User: Here is a nanobody designed against an EthD domain-containing protein. How does it sit on its target?

Target: MIKVVAMYSLPEGTDPEEFWKFHTEIHASDIKKAYGPRVKKYVINRVTRIIKGELKLFAIMETWFDNEEELAEADKAAKAARAASGKTVVDDFASRVTGSFRAIVEEKEIKL

Starting nanobody: QVKLQESGGGLVQPGGSLRLSCASSVPNVIIYLMGWYRQAPGKQRELVAGIAYFGGPNYADSVKGRFTISRDDAKNTVFLQMNSLTTEDTAVYYCNADVVKDLDQYDYWGQGTQVTVSS

Reply: All three binding loops take part. In CDR1, Ile30 rests against target Glu25 and Ile26, Tyr32 against Ile26, and Leu33 against Val89. In CDR2, Ala52 meets target Val89, Tyr53 meets Ile26, and Phe54 lies among helix residues Glu18, Phe19, Phe22 and Arg96. CDR3 covers target Ser29 and forms salt bridges with target Lys32 and Lys87. Numbering is sequential along each chain. Every structure and outcome here is a computed prediction, with no laboratory measurement behind it.

User: What happens with I30W, G55A and V100H together?

Reply: The modelled interaction gets much weaker, so the starting design stays. Originally Ile30 touches target Glu25 and Ile26, Gly55 grazes Arg96, and Val100 in CDR3 meets Ser29. The mutant cannot be placed reliably. All three side chains grow, so crowding is possible, but no single replacement can be blamed.

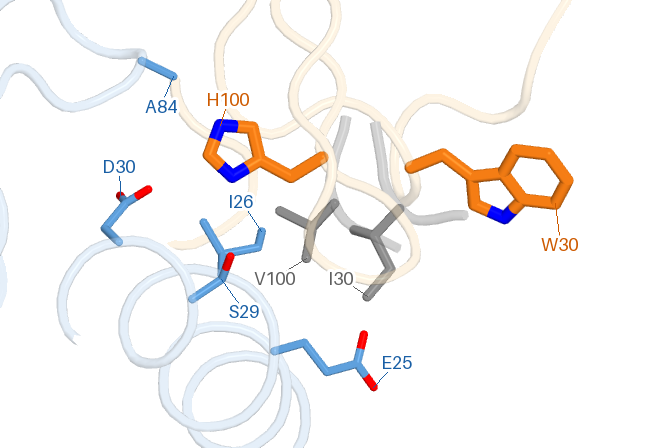
V100H and I30W near target Glu25, Ile26 and Ser29, with old side chains gray, new ones orange and target residues blue. Throughout, dashed lines are the polar contacts of just the one model drawn; a bond that most other predictions lack is treated as absent in the text.

User: What about Y53F and G56D in CDR2?

Reply: This pair is expected to enhance affinity and becomes the best design so far. Where Tyr53 meets only target Ile26, Phe53 also reaches Lys21 and Phe22, perhaps because a ring without a hydroxyl suits this nonpolar patch. Asp56 just brushes target Arg96, where glycine has no stable contact. The nanobody shifts, giving its Tyr32 hydrogen bonds to target Asp30 and the Ala84 backbone, while Phe54 loses its backbone bond to Arg96.

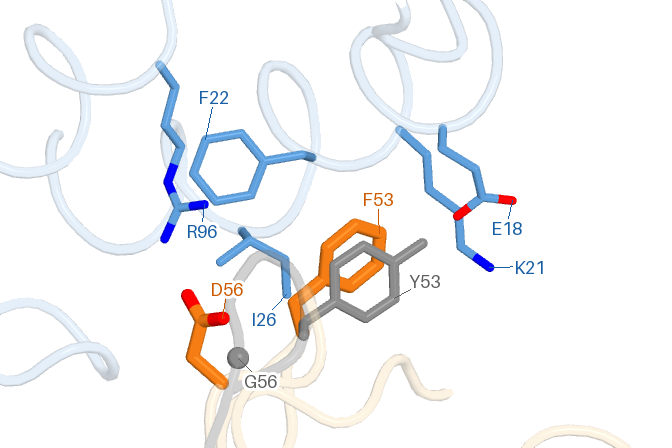
Y53F and G56D beside target Lys21, Phe22, Ile26 and Arg96.

User: And adding I30M, Y32F and D102G?

Reply: Predicted affinity drops sharply, and the replacements are discarded. No dependable pose emerges. Phe32 lacks the hydroxyl Tyr32 can offer target Asp30 and Ala84, which may matter. However, Ile30, now against target Lys21, Glu25 and Ile26, also changes, as does CDR3's Asp102, which skims target Lys32.

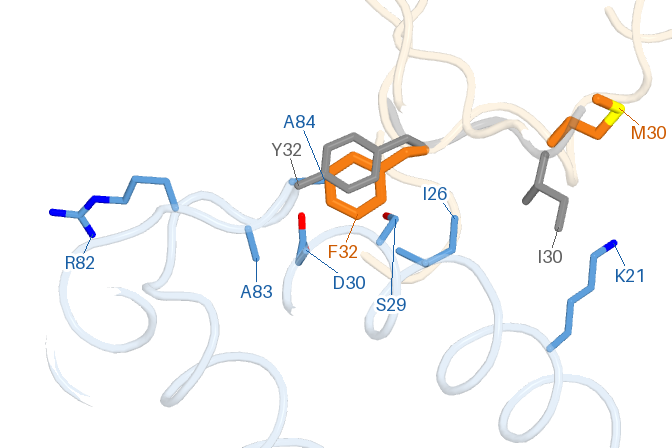
Y32F and I30M overlaid on the earlier pose, near target Lys21, Ile26, Asp30 and Ala84.

User: How does I31D with F54L fare?

Reply: It is expected to reduce affinity greatly and is not kept. Ile31 in CDR1 only grazes target Ile26, while Phe54 nestles against Phe19, Phe22 and Arg96. A new negative charge near target Glu25 or the lost ring could be responsible, but the mutant's position is too uncertain to tell.

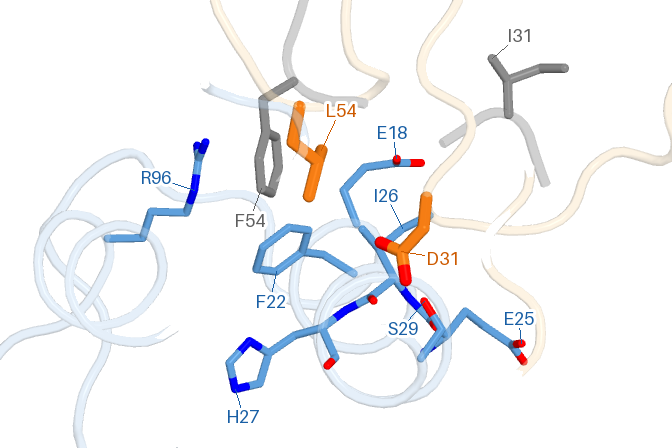
F54L and I31D overlaid on the earlier pose, near target Phe22, Glu25, Ile26 and Arg96.

User: What if I30F accompanies Y32F?

Reply: The modelled interaction gets far weaker, with no trustworthy pose, so the best design so far stands. Tyr32's hydrogen bonding to target Asp30 and Ala84 is again a plausible loss, though a bulky ring replacing Ile30 against the target helix could also be at fault.

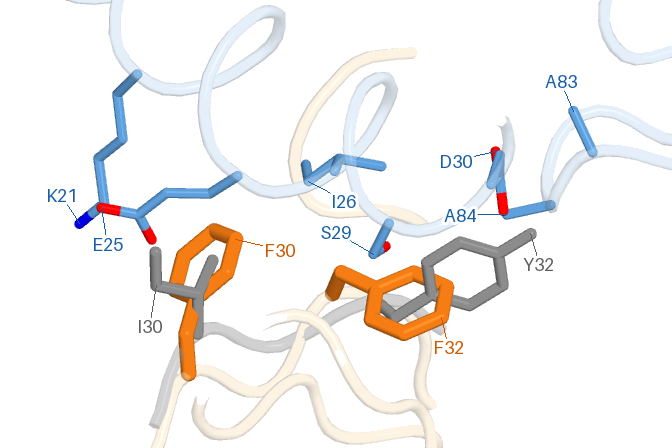
Y32F and I30F with target Lys21, Glu25, Ile26 and Asp30.

User: How about Y32K and A52S?

Reply: The modelled interaction gets stronger, and both replacements carry forward. Binder Lys32 keeps tyrosine's contact with target Ile26 and swaps its hydrogen bonds for a salt bridge to Asp30. Ser52 trades alanine's contact with target Ala84 for a hydrogen bond to Asp91. Each gives a target carboxylate a partner, so either may help. Phe53 also gains contact with target Glu18.

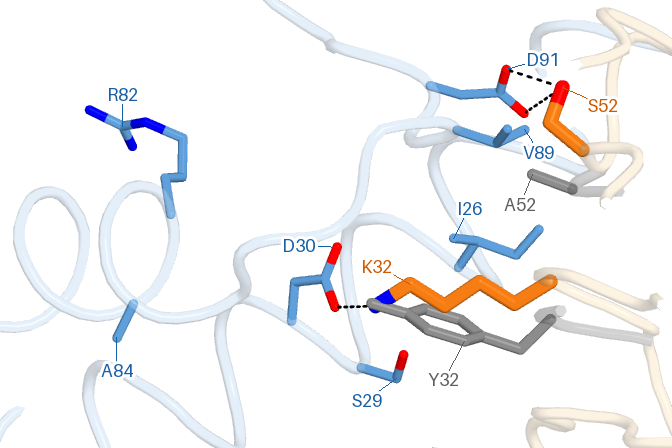
Y32K and A52S near target Ile26, Asp30, Ala84 and Asp91.

User: What do F53L and N58L do?

Reply: They are expected to reduce affinity substantially and are dropped. Phe53 spans target Glu18, Lys21, Phe22 and Ile26, with a backbone hydrogen bond to Asp91, whereas leucine retains only Ile26. Further along CDR2, Leu58 still touches target Thr88 but cannot make asparagine's hydrogen bond to it. Both losses could contribute.

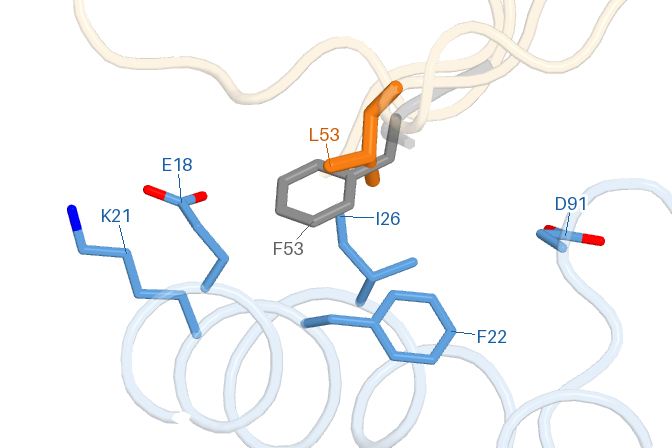
F53L among target Glu18, Lys21, Phe22 and Ile26.

User: And F54L with D56S?

Reply: Predicted affinity is about the same, so neither is adopted. Leu54 preserves phenylalanine's contacts, including target Phe19 and Phe22, suggesting that a large aliphatic side chain can serve here. Ser56 replaces aspartate's salt bridge to target Arg96 with a hydrogen bond and removes a like charge near Asp91, effects that may cancel.

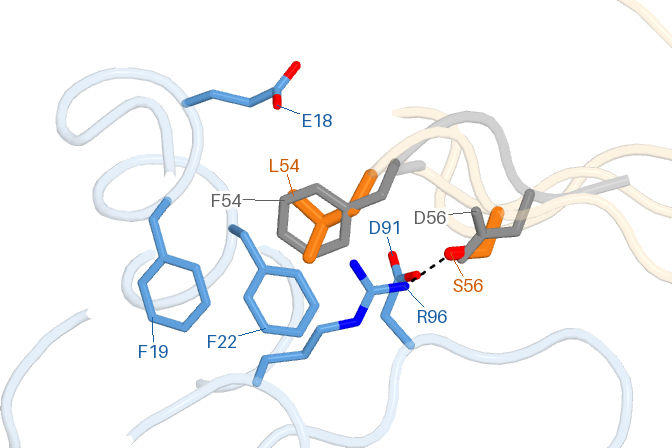
F54L and D56S with target Phe19, Phe22, Asp91 and Arg96.

User: What comes of L33M and F53I?

Reply: A much weaker modelled interaction rules this mutant out. Ile53 holds none of phenylalanine's contacts steadily, and Met33 touches target Ala84 instead of leucine's Lys87 and Val89. The nanobody moves, and its Ser52 loses the bond to target Asp91. A branched side chain may be a poor substitute for the flat ring.

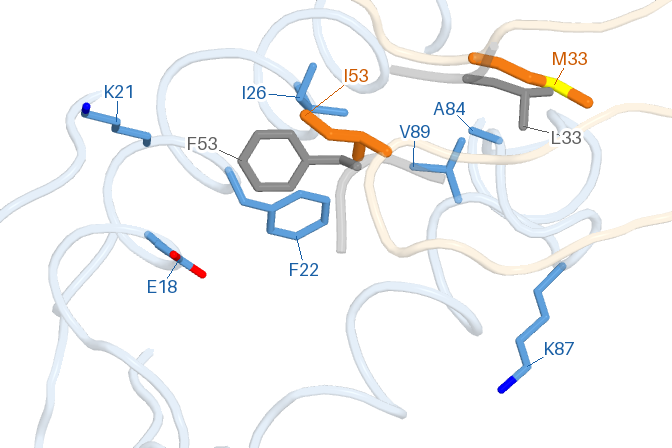
F53I and L33M near target Phe22, Ile26, Ala84, Lys87 and Val89.

User: What about S52P plus F54A?

Reply: The modelled interaction gets weaker, and the pair is left behind. Pro52 touches target Val89 but loses serine's hydrogen bond to Asp91. Ala54 makes only a backbone bond to target Arg96, apparently too short to reach Phe19 and Phe22 as phenylalanine does.

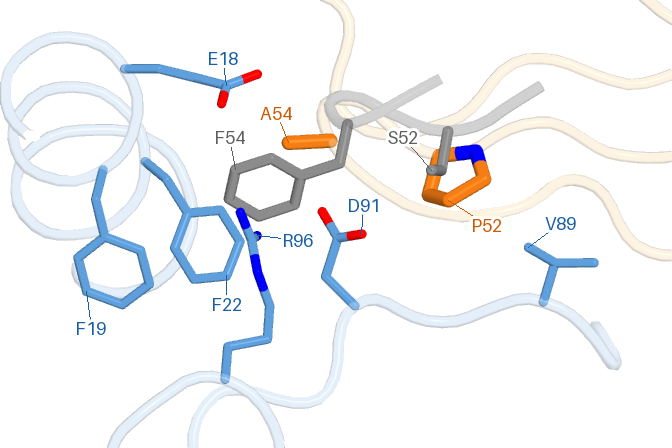
F54A and S52P beside target Phe19, Phe22, Val89 and Asp91.

User: How do I51L and D98L compare?

Reply: They leave predicted affinity essentially unchanged and are not retained. Ile51 in CDR2 hardly reaches target Val89, Asp98 in CDR3 pairs with Lys87, and neither leucine makes a lasting contact. That salt bridge seems dispensable, although new contacts with target Ala84 may offset both its loss and that of the bond from binder Ser52 to Asp91.

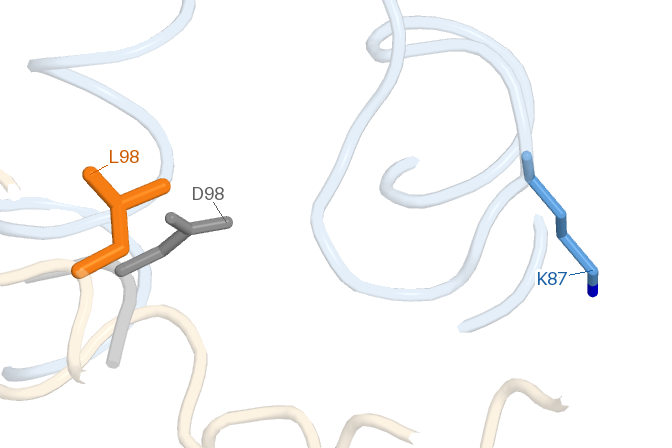
D98L beside target Lys87.

User: And I51L with F53L?

Reply: This mutant is expected to reduce affinity severely, so it is set aside. Leu51 again has no stable partner, while Leu53 keeps only target Ile26 and the pose moves. Since I51L is tolerated alongside D98L, losing the Phe53 ring is the likelier cause.

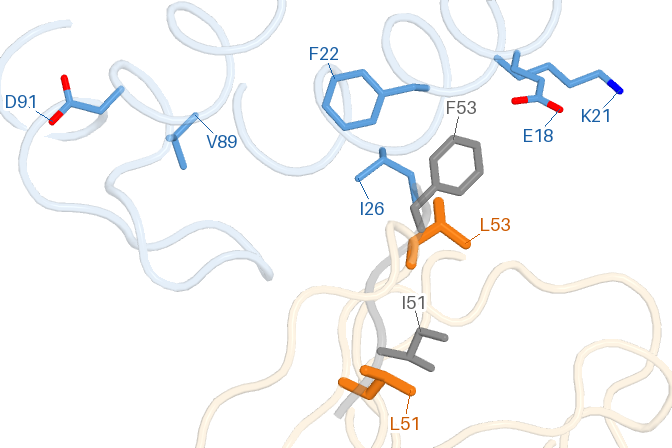
F53L and I51L with target Lys21, Phe22, Ile26 and Val89.

User: What is the effect of K32R and P57T?

Reply: The modelled interaction holds level, and the best design so far stays. Like lysine, binder Arg32 lies against target Ile26 and pairs with Asp30, so either positive side chain seems suitable. Position 57 in CDR2 only skims target Val89, whether proline or threonine.

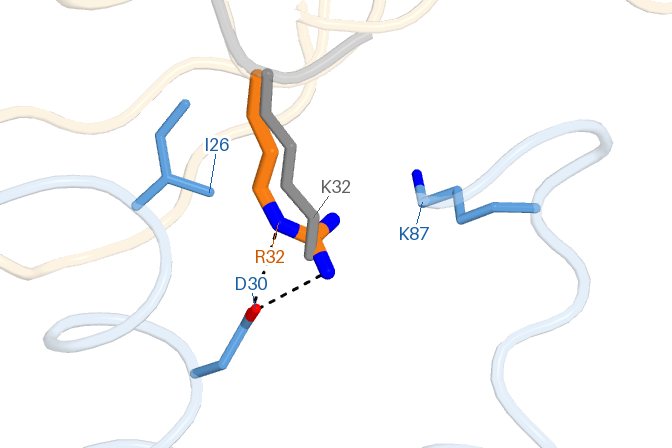
K32R near target Ile26, Asp30 and Lys87.

User: What about G50T with F53I?

Reply: Expected affinity falls steeply, and neither is kept. Ile53 touches target Phe22 and Ile26 but gives up phenylalanine's reach to Glu18 and Lys21 and its backbone bond to Asp91. Thr50 in CDR2 loses glycine's faint contact with target Val89. The missing ring again looks important.

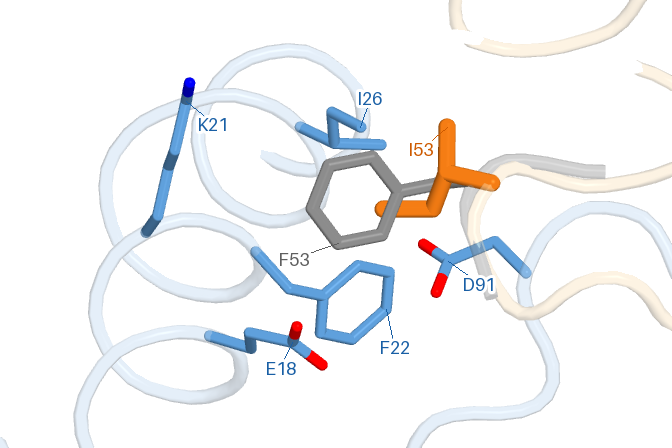
F53I among target Glu18, Lys21, Phe22 and Ile26.

User: And I31N, F53I and F54Y together?

Reply: The modelled interaction gets much weaker, so the mutant is rejected. It has no reliable pose from which to read new contacts. Ile31 is marginal beside target Ile26, but the two phenylalanines both engage target Phe22. F53I could account for the drop, leaving the effect of Tyr54 unknown.

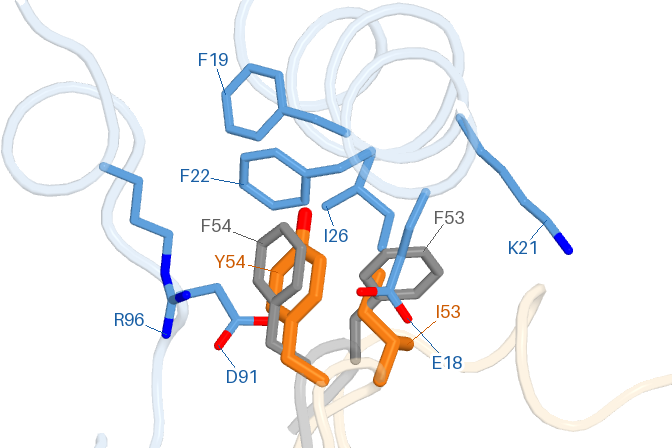
F54Y and F53I overlaid on the earlier pose, near target Phe19, Phe22, Ile26 and Arg96.

User: How does K32R do with N58D?

Reply: There is no appreciable change in predicted affinity, and the pair is not taken up. Binder Arg32 maintains the salt bridge to target Asp30. Asp58, similar in shape to asparagine, preserves the hydrogen bond to target Thr88 and the contacts with Thr88 and Val89.

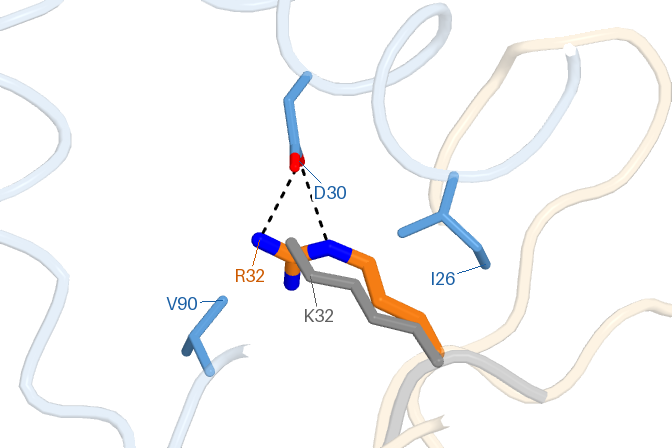
K32R with target Ile26, Asp30 and Val90.

User: What happens with I30V, L33A and P57T?

Reply: Together they are expected to enhance affinity, and all three are kept. Val30 retains isoleucine's contacts with target Lys21, Glu25 and Ile26. Ala33 gives up target Lys87 and only grazes Val89, while Thr57 stays as peripheral as proline. Binder Asp98 loses its salt bridge to target Lys87. These contacts do not explain the gain.

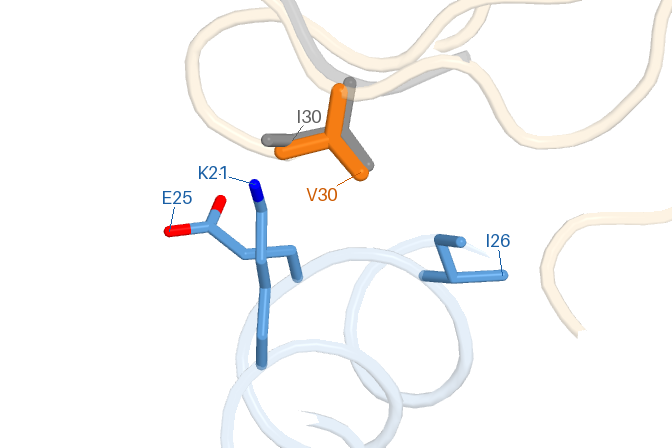
I30V against target Lys21, Glu25 and Ile26.

User: Which design is best overall?

Reply: The one carrying I30V, Y32K, L33A, A52S, Y53F, G56D and P57T. Its modelled interaction is far stronger than the starting design's, and its interface is predicted with confidence.

Final nanobody: QVKLQESGGGLVQPGGSLRLSCASSVPNVVIKAMGWYRQAPGKQRELVAGISFFGDTNYADSVKGRFTISRDDAKNTVFLQMNSLTTEDTAVYYCNADVVKDLDQYDYWGQGTQVTVSS

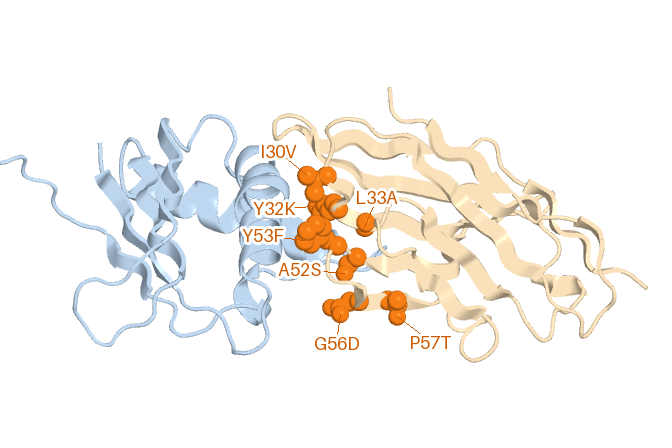
The whole final complex, with the target pale blue, the nanobody pale orange and side chains that differ from the start as orange spheres.

User: What does this target want from a binder?

Reply: The predictions favor a hydrophobic CDR2 pair against the target's helical face. Phe53 covers target Glu18, Lys21, Phe22 and Ile26, while position 54 suits a large nonpolar side chain, phenylalanine or possibly leucine, against target Phe19 and Phe22. Valine or isoleucine fits at binder position 30.

Around that core, they favor polar partners for the target's charges: lysine or arginine at binder position 32 for Asp30, and serine at 52 for Asp91. In the final model, binder Asp56 also pairs with target Arg96, Asp104 with target Lys32, and framework Lys75 with target Glu18, while Gln105 hydrogen-bonds to target Ser29 and Asp30. Contact with target Lys87 appears optional.

Above all, the predictions argue against leucine or isoleucine at binder position 53. Bulkier residues at 30, phenylalanine at 32, polar residues at 31 and alanine at 54 also look unfavorable, though more tentatively, since each appears only alongside other replacements.